Interviewer: The target is the NusG-like N-terminal domain-containing protein from Eubacteriales: MWYVIQTRTGDEEKLVGLIEKMISKKHYKECFCMNRECARKTEKGYETFLRPLFPAYIFVVTDSPRQMYLELKRVPKLTKLLSDEEDTFFCVSKEEEIFLKNVQNQEHIVRRSLVEVDEEGTIVSADGAVGVYLRHVVRQRLRKRYVCVEQEFLGEKRKIYLGIKLKEDREAN

The starting minibinder is: MELILDPKILRRLKLRSSDVERLRRLIRSPKGKVVSEALRRANFVDVRLSRSRSGRRRRLEIYVNFRESGSATGYNFIFTLD

This is the structural model for those sequences.
């Protein structure tokens, strides 16, 4: 089953790396940060980079969540990265798991969607994540090449950013 | 196209009589025929009213989604009502 561990914003990859180094793989199948592909404009075109899809959260796939949690708590370096909150280890619902599987690739990355817009800037077609969840879009930032969708995650409605690209976009590489 | 003229949808959107008459003409247009084919093939359909970016015009948005072999493509057909 899929679980999330809460950490501090910016510590996601550090926590994943320490878990992979210090926790036996017998306690979990996968541990990762789910990232979204972002873009920023440069003089050479759009430059891409990755950011967490859910800041301050990492994912763990395990059949033994209680034992995994206990192993995490035994390691002081890992404990320092965990939230001080009582509930730092959360189950992902089936509906949330479906959303995550619909938007990510095998590398746990949500790639930018290729979109087409009309002269008013309204999206008239899209592939990928935006194509699936276009009706959930609550905000568009076309000049910044992203949209914001509203999606339930861990029992709360959250604003999730999804990258977009246009056909005319030049890639900086 | 039956979806667009479905009484439940028309009632939910609270369309005016003039809107409905305009929609009937648009359904018979070449764009309307493209939308009809898309509606027939779609895995997901949603229809809503929105306003143009200036806020001056009402628009009917017909969203369709096709999900085939692990990929997805969405189209948003837009008809100006005002």
């Amino acid at each position: 089953m899929w679980y999330v561990i809460q950490t501090r914003t910016g510590d996601e990859e550090k926590l994943v790396g320490l878990i992979e180094k210090m926790i036996s793989k017998k306690h979990y199948k996968e541990c990762f940060c789910m990232n979204r592909e972002c873009a920023r404009k440069t003089e050479k075109g759009y430059e891409t980079f990755l950011r967490p899809l859910f800041p301050a959260y990492i994912f763990v796939v395990t059949d033994s969540p209680r034992q995994m949690y206990l192993e995490l708590k035994r390691v002081p370096k890992l404990t320092k990265l965990l939230s001080d909150e009582e509930d730092t280890f959360f189950c992902v619902s089936k509906e949330e798991e479906i959303f995550l599987k619909n938007v990510q690739n095998q590398e746990h990355i949500v790639r930018r969607s290729l979109v087409e817009v009309d002269e008013e800037g309204t999206i008239v077609s899209a592939d990928g994540a935006v194509g699936v969840y276009l009706r959930h879009v609550v905000r568009q930032r076309l000049r910044k090449r992203y949209v914001c969708v509203e999606q339930e995650f861990l029992g709360e409605k959250r604003k999730i950013y999804l990258g977009i690209k246009l056909k005319e976009d030049r890639e900086a590489n | 196209m039956e979806l667009i003229l479905d009484p439940k949808i028309l009632r939910r959107l609270k369309l005016r009589s003039s809107d409905v008459e305009r929609l009937r003409r648009l359904i018979r247009s070449p764009k309307g025929k493209v939308v009809s084919e898309a509606l027939r093939r779609a895995n997901f359909v949603d229809v809503r009213l929105s306003r143009s970016r200036s806020g001056r015009r009402r628009r009917l948005e017909i969203y369709v989604n096709f999900r085939e072999s692990g990929s997805a493509t969405g189209y948003n057909f837009i008809f100006t009502l005002d």

Designer: Every structure and outcome here is a computed view of the interface, not a laboratory measurement.

Interviewer: Is predicted binding lower or higher after R53E/A72S?

Designer: Lower. In the starting binder, loop residue R53 hydrogen-bonds to target E120, and A72, in the third strand, pairs backbones with target G128. A glutamate might repel E120, but the variant cannot be placed reliably, so that is conjecture. The start remains the working design.

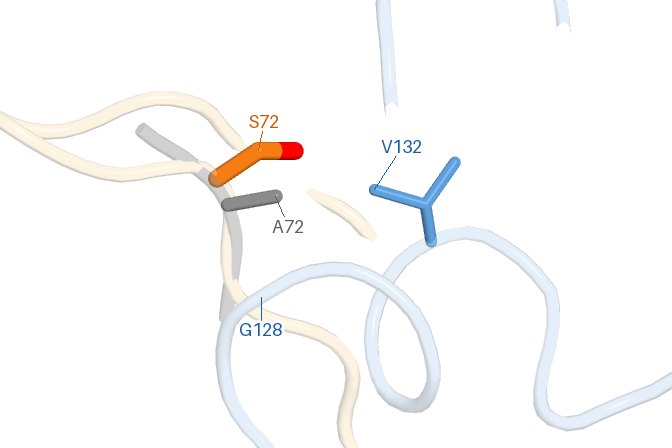
A72S beside target G128 and V132, with the old side chain gray, the new one orange and target residues blue. Dashes in these pictures mark polar contacts in a single prediction; the description keeps to bonds found in a majority of the models.

Interviewer: Does predicted binding go down with R53H/R67Y?

Designer: Yes, it goes down, so neither is kept. Binder R67, in the second strand, only grazes target N102 and V132, while R53 engages target E120. Histidine may fit there poorly, but the new contacts are too uncertain to tell.

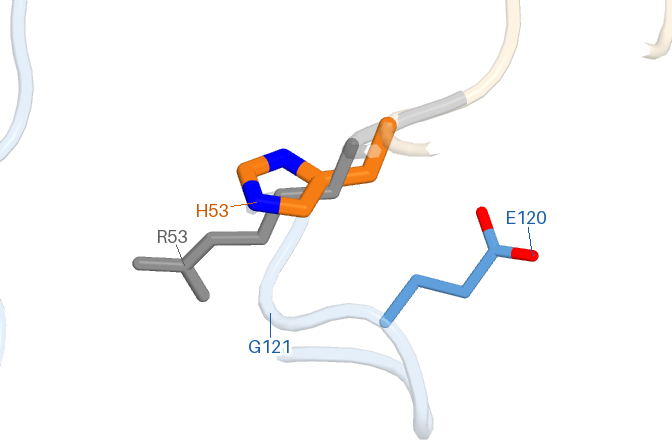
R53H beside target E120 and G121.

Interviewer: Is D46W/R53H likely to gain or lose affinity?

Designer: Likely to lose it, and the pair is dropped. D46, in the binder's first strand, forms a salt bridge with target R135, which bulky, neutral tryptophan cannot do. No dependable arrangement emerges, though, and R53H could also be responsible.

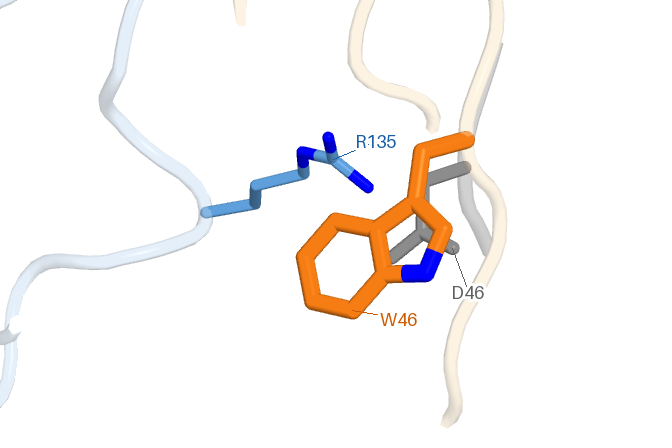
D46W beside target R135.

Interviewer: How does V47E/R48Y/T73Y change affinity?

Designer: It probably lowers it, so the start stands. Binder V47 brushes target R135, R48 lies against that same arginine, and T73 skims target A126 and D127. Tyrosine at 48 removes a like-charge pairing, yet any benefit seems outweighed. The variant's placement is too doubtful to show why.

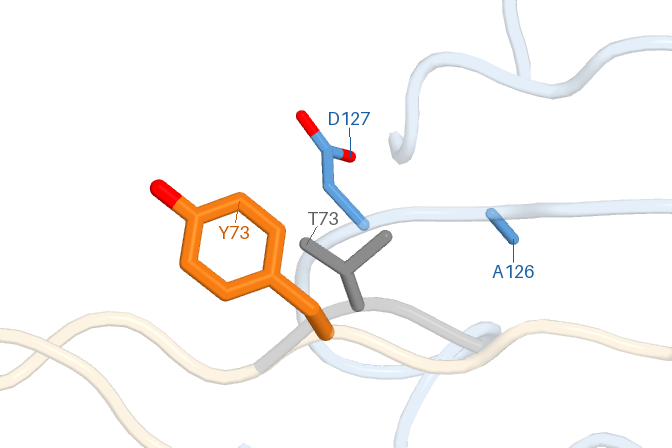
T73Y beside target A126 and D127.

Interviewer: Is I27A/Y63F a stronger binder?

Designer: Yes, it is predicted to be far stronger, and becomes the working design. Y63, in the binder's second strand, rests against target L134 and R135 and hydrogen-bonds to the backbone of G131. Phenylalanine keeps the packing without that bond.

Nearby, binder F44 now meets target R135, R48 trades its like-charge contact for a hydrogen bond to that residue's backbone, and E61 loses its salt bridge to it. A plain ring may suit this patch better. However, I27A, in the binder's second helix, could contribute through the fold despite having no lasting target contact.

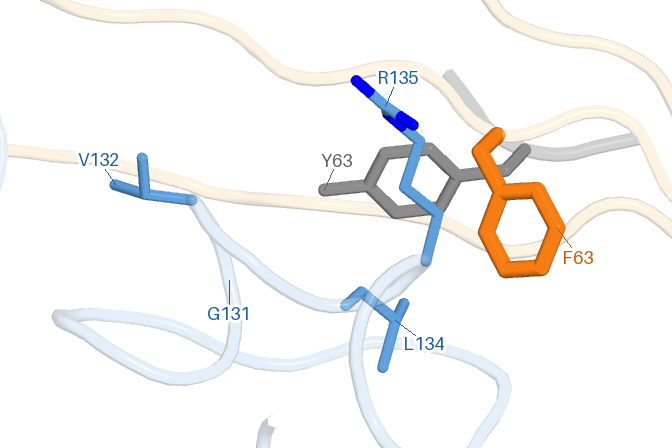
Y63F beside target G131, V132, L134 and R135.

Interviewer: Is binding expected to be lower or higher after R48K/I78Y?

Designer: Much lower, so both are discarded. Lysine may not reproduce binder R48's bond to the backbone of target R135, and tyrosine may be too large where binder I78 meets target T122. Both ideas are tentative without a trustworthy model of the complex.

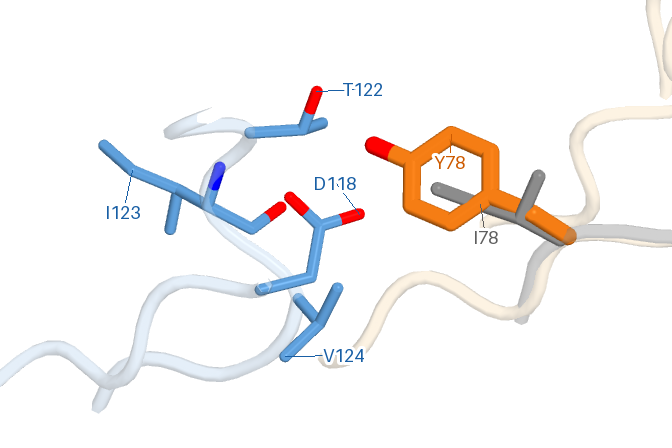
I78Y, laid onto the earlier design's pose, beside target D118, T122, I123 and V124.

Interviewer: Does modelled binding fall with R59E/R67H/G74A?

Designer: Yes, sharply, and the working design stays. Its R59 forms a salt bridge with target E120, R67 hydrogen-bonds to target N102, and G74 pairs backbones with target A126. Reversing the charge could repel E120, and an added methyl could crowd the paired strands, though the new geometry is unresolved.

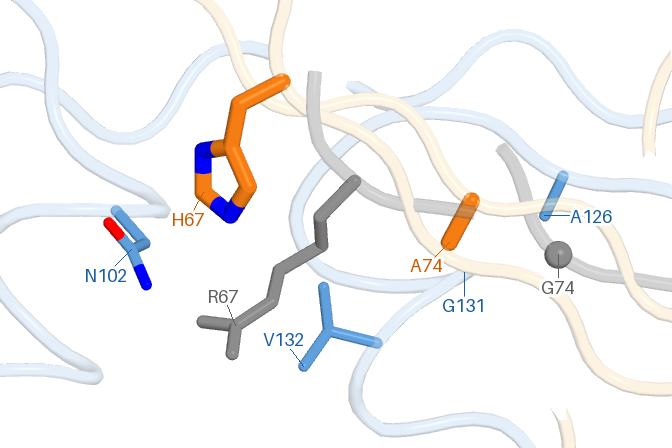
G74A and R67H beside target N102, A126, G131 and V132.

Interviewer: Would you expect F44W/R59L/F63V to gain or lose affinity?

Designer: To lose a great deal, so none is retained. Binder F44 and F63 both touch target R135, and this step enlarges one while shrinking the other. Leucine also cannot form the salt bridge to target E120. With no clear docking, the causes stay entangled.

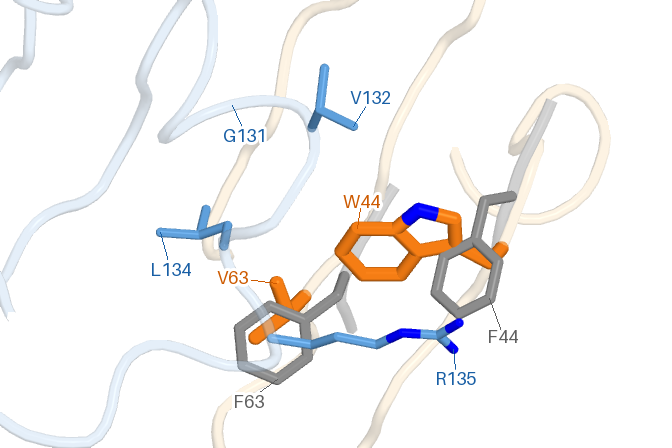
F63V and F44W beside target G131, V132, L134 and R135.

Interviewer: Does R53S/N76L/I78T make a stronger binder?

Designer: No, it is predicted to be weaker and is set aside. Binder L76 keeps asparagine's backbone pairing with target V124, but the smaller S53 and T78 let go of target E120 and T122. Binder R59 also loses its bridge to E120, and R67 its bond to target N102. This suggests a loosened grip around the target's E120 loop.

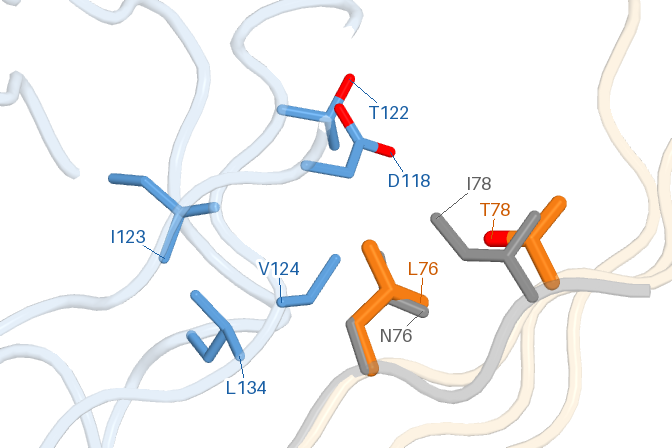
N76L and I78T beside target D118, T122, I123, V124 and L134.

Interviewer: Is computed binding lower or higher after F63Y/A72S?

Designer: Far lower, so the binder keeps F63 against target L134 and R135, and A72 paired with target G128. Each replacement adds a hydroxyl, which can be costly to bury, but the resulting contacts are uncertain. The outcome fits a preference for phenylalanine without isolating it, since A72S also appears in an earlier loss.

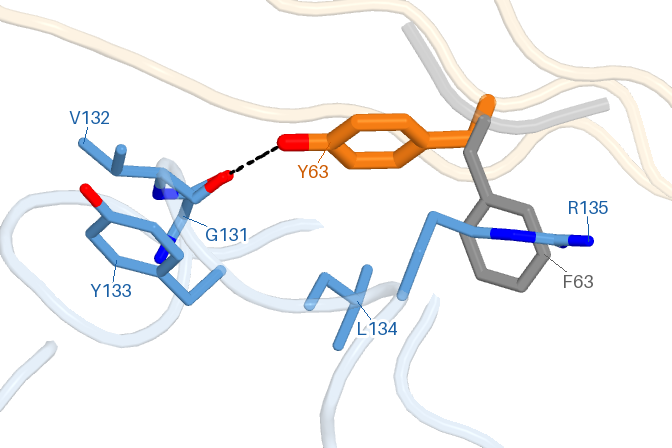
F63Y beside target G131, V132, Y133, L134 and R135.

Interviewer: Does binding drop after F44S/A72P/D82T?

Designer: No, it is predicted to rise, and all three carry forward. Binder position 72 exchanges its backbone bond with target G128 for packing against S125. Neighbouring binder T73 gains hydrogen bonds to target A126 and contact with D127. Proline lacks a backbone NH, so it may encourage a different strand pairing.

Meanwhile, binder S44 gives up phenylalanine's contact with target R135, and R67 loses its bond to target N102. Binder position 82 has no lasting contact either way.

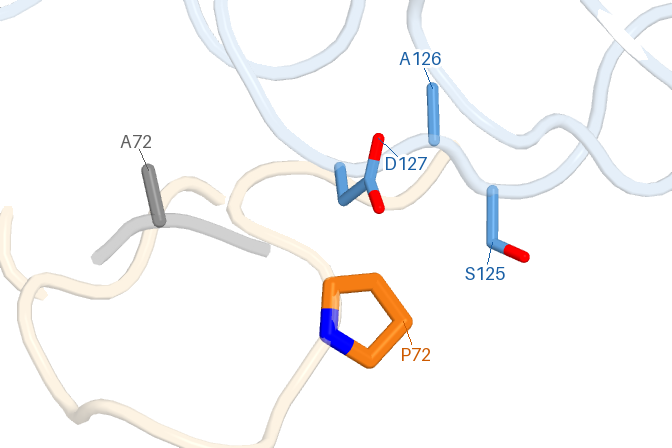
A72P, with the old binder laid onto the new pose, beside target S125, A126 and D127.

Interviewer: What does D46Y/N65T do to affinity?

Designer: It probably raises it, and both join the working design. Binder Y46 still lies against target R135, without aspartate's salt bridge. At binder position 65, a hydrogen bond to the backbone of target V132 gives way to packing against that valine. Aromatic rings suit arginine, and threonine's methyl suits valine, so either could help.

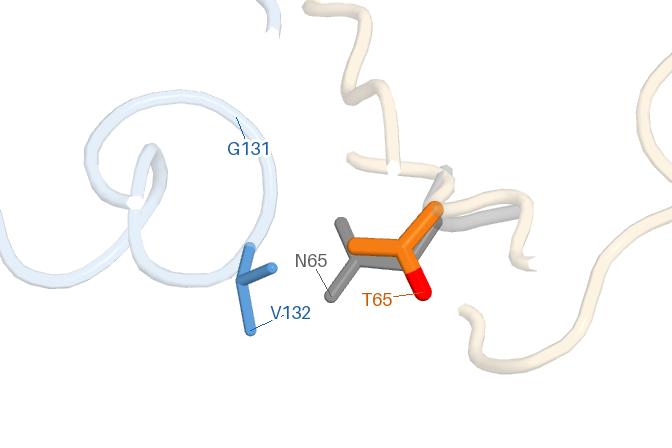
N65T beside target G131 and V132.

Interviewer: Is the R59F/P72H/N76Y variant stronger?

Designer: No, it is modelled as much weaker and is not kept. In the working design, P72 now pairs with target G128 and touches V132. Histidine retains both and reaches target N102, while Y76 adds packing against target T122, V124 and L134.

But binder F59 loses the salt bridge to target E120, R53 loses its hydrogen bond there, and T73 and I78 part from target D127 and T122. The added packing apparently cannot compensate.

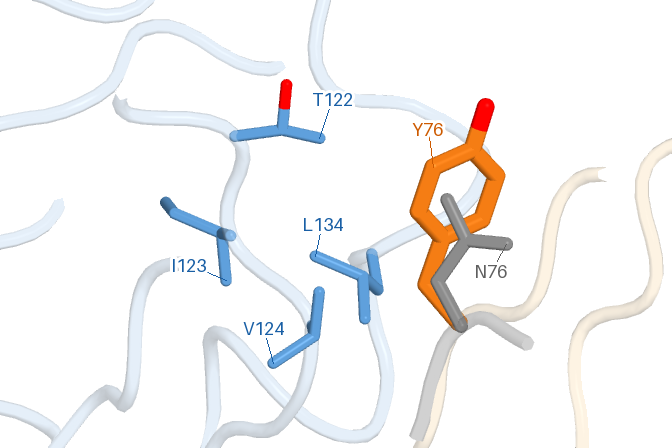
N76Y beside target T122, I123, V124 and L134.

Interviewer: Is predicted binding lower or higher with L26Q/P72I?

Designer: Neither; it is essentially the same, so they are not adopted. Like proline, binder I72 pairs with the backbone of target G128 and touches V132, although binder T65 slips off that valine. Position 26, in the binder's second helix, has no persistent target contact before or after.

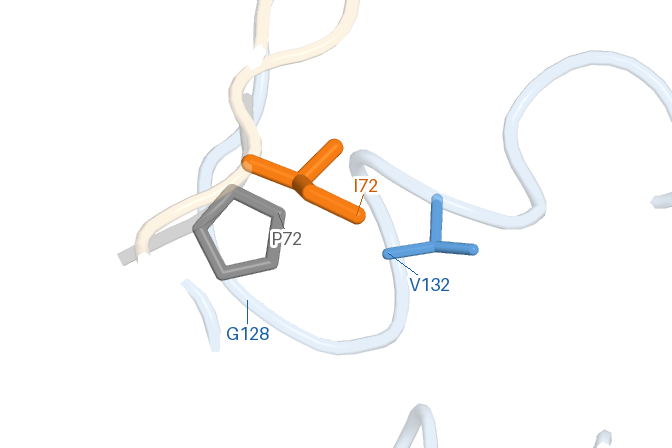
P72I beside target G128 and V132.

Interviewer: Does binding decline with R53A/T73I/I78L?

Designer: No, it is expected to stay level, leaving the working design unchanged. Binder A53 touches target E120 without arginine's hydrogen bond, and L78 preserves the contact with target T122. Binder I73 only brushes target A126 and D127, and T65 leaves target V132. Arginine at 53 therefore looks dispensable, at least in this combination.

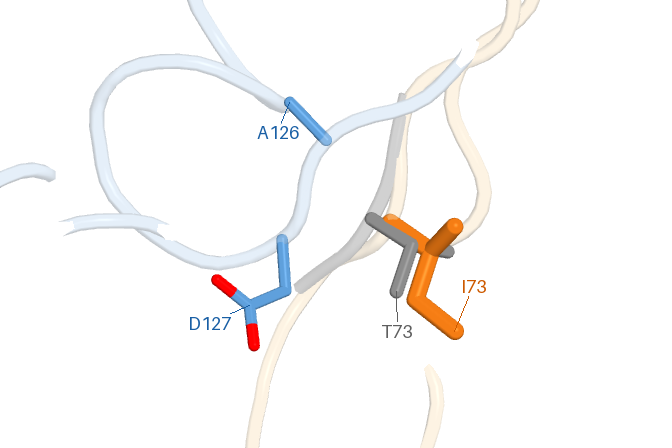
T73I beside target A126 and D127.

Interviewer: Is F66L/S69N/P72I likely to gain or lose affinity?

Designer: Likely to gain, and all three are kept. Binder I72 retains contact with target V132 but loses the pairing with G128, while T65 and T73 lose their packing against target V132 and D127. Binder positions 66 and 69 hold no regular target contact, so the contacts don't explain the gain. Since P72I is neutral alongside L26Q, F66L or S69N may help indirectly.

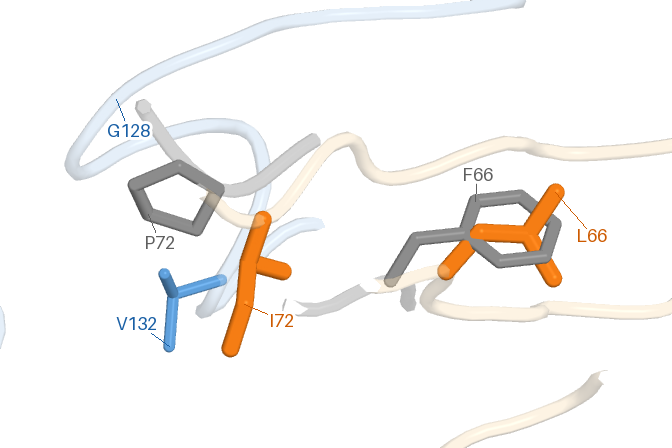
P72I and F66L with target G128 and V132.

Interviewer: How does K8R/S71K affect affinity?

Designer: It probably leaves it unchanged, and neither is taken up. Position 8 is in the binder's first helix and 71 in its third strand, and neither engages the target consistently with the old or new side chain.

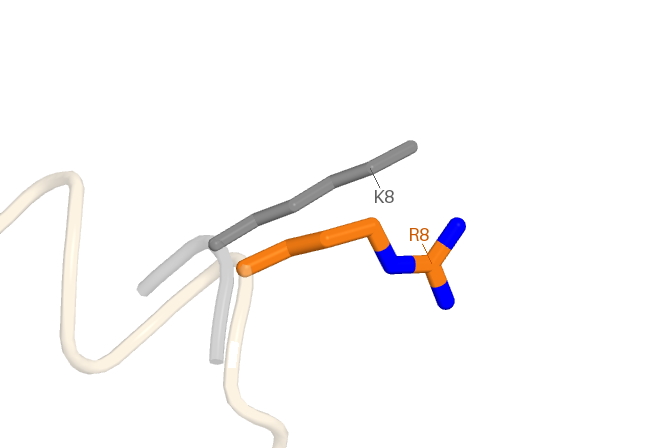
K8R, with no target residue close enough to be drawn.

Interviewer: Which design is best overall?

Designer: The one carrying I27A/F44S/D46Y/Y63F/N65T/F66L/S69N/A72I/D82T. It is predicted to bind far better than the start, with a confidently modelled interface. Its sequence is: MELILDPKILRRLKLRSSDVERLRRLARSPKGKVVSEALRRANSVYVRLSRSRSGRRRRLEIFVTLRENGSITGYNFIFTLT

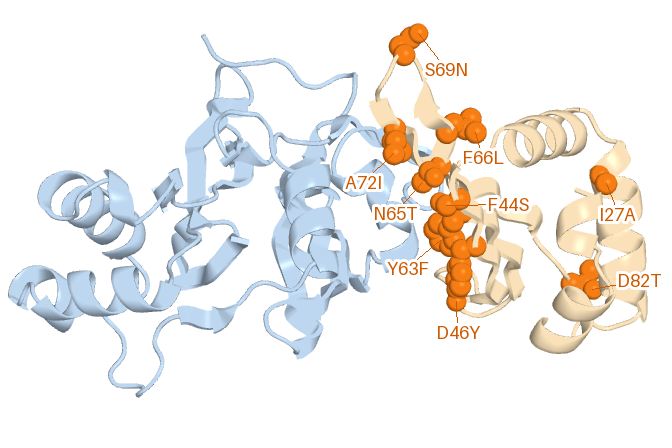
The whole final complex, with the target pale blue, the binder pale orange and side chains that differ from the start as orange spheres.

Interviewer: What does this target want from a binder?

Designer: The predictions favor a strand laid along the target's own, with binder G74 and N76 pairing backbones with target A126 and V124, and Y75 against target S125. On either side, they favor aliphatic packing: isoleucine or proline at 72 against target V132, and isoleucine or leucine at 78 against target T122.

Around target L134 and R135, they favor the binder's aromatic F63 and Y46, with R48 bonding to the backbone of R135. At target E120, they favor the positive charge of binder R59, supported by a contact from position 53.

They argue against giving up that salt bridge, since every step that removes it fares worse. Tyrosine or valine at 63, serine at 72, and tyrosine or threonine at 78 also look best avoided in the binder. All these replacements come in groups, so each single-position preference remains an inference.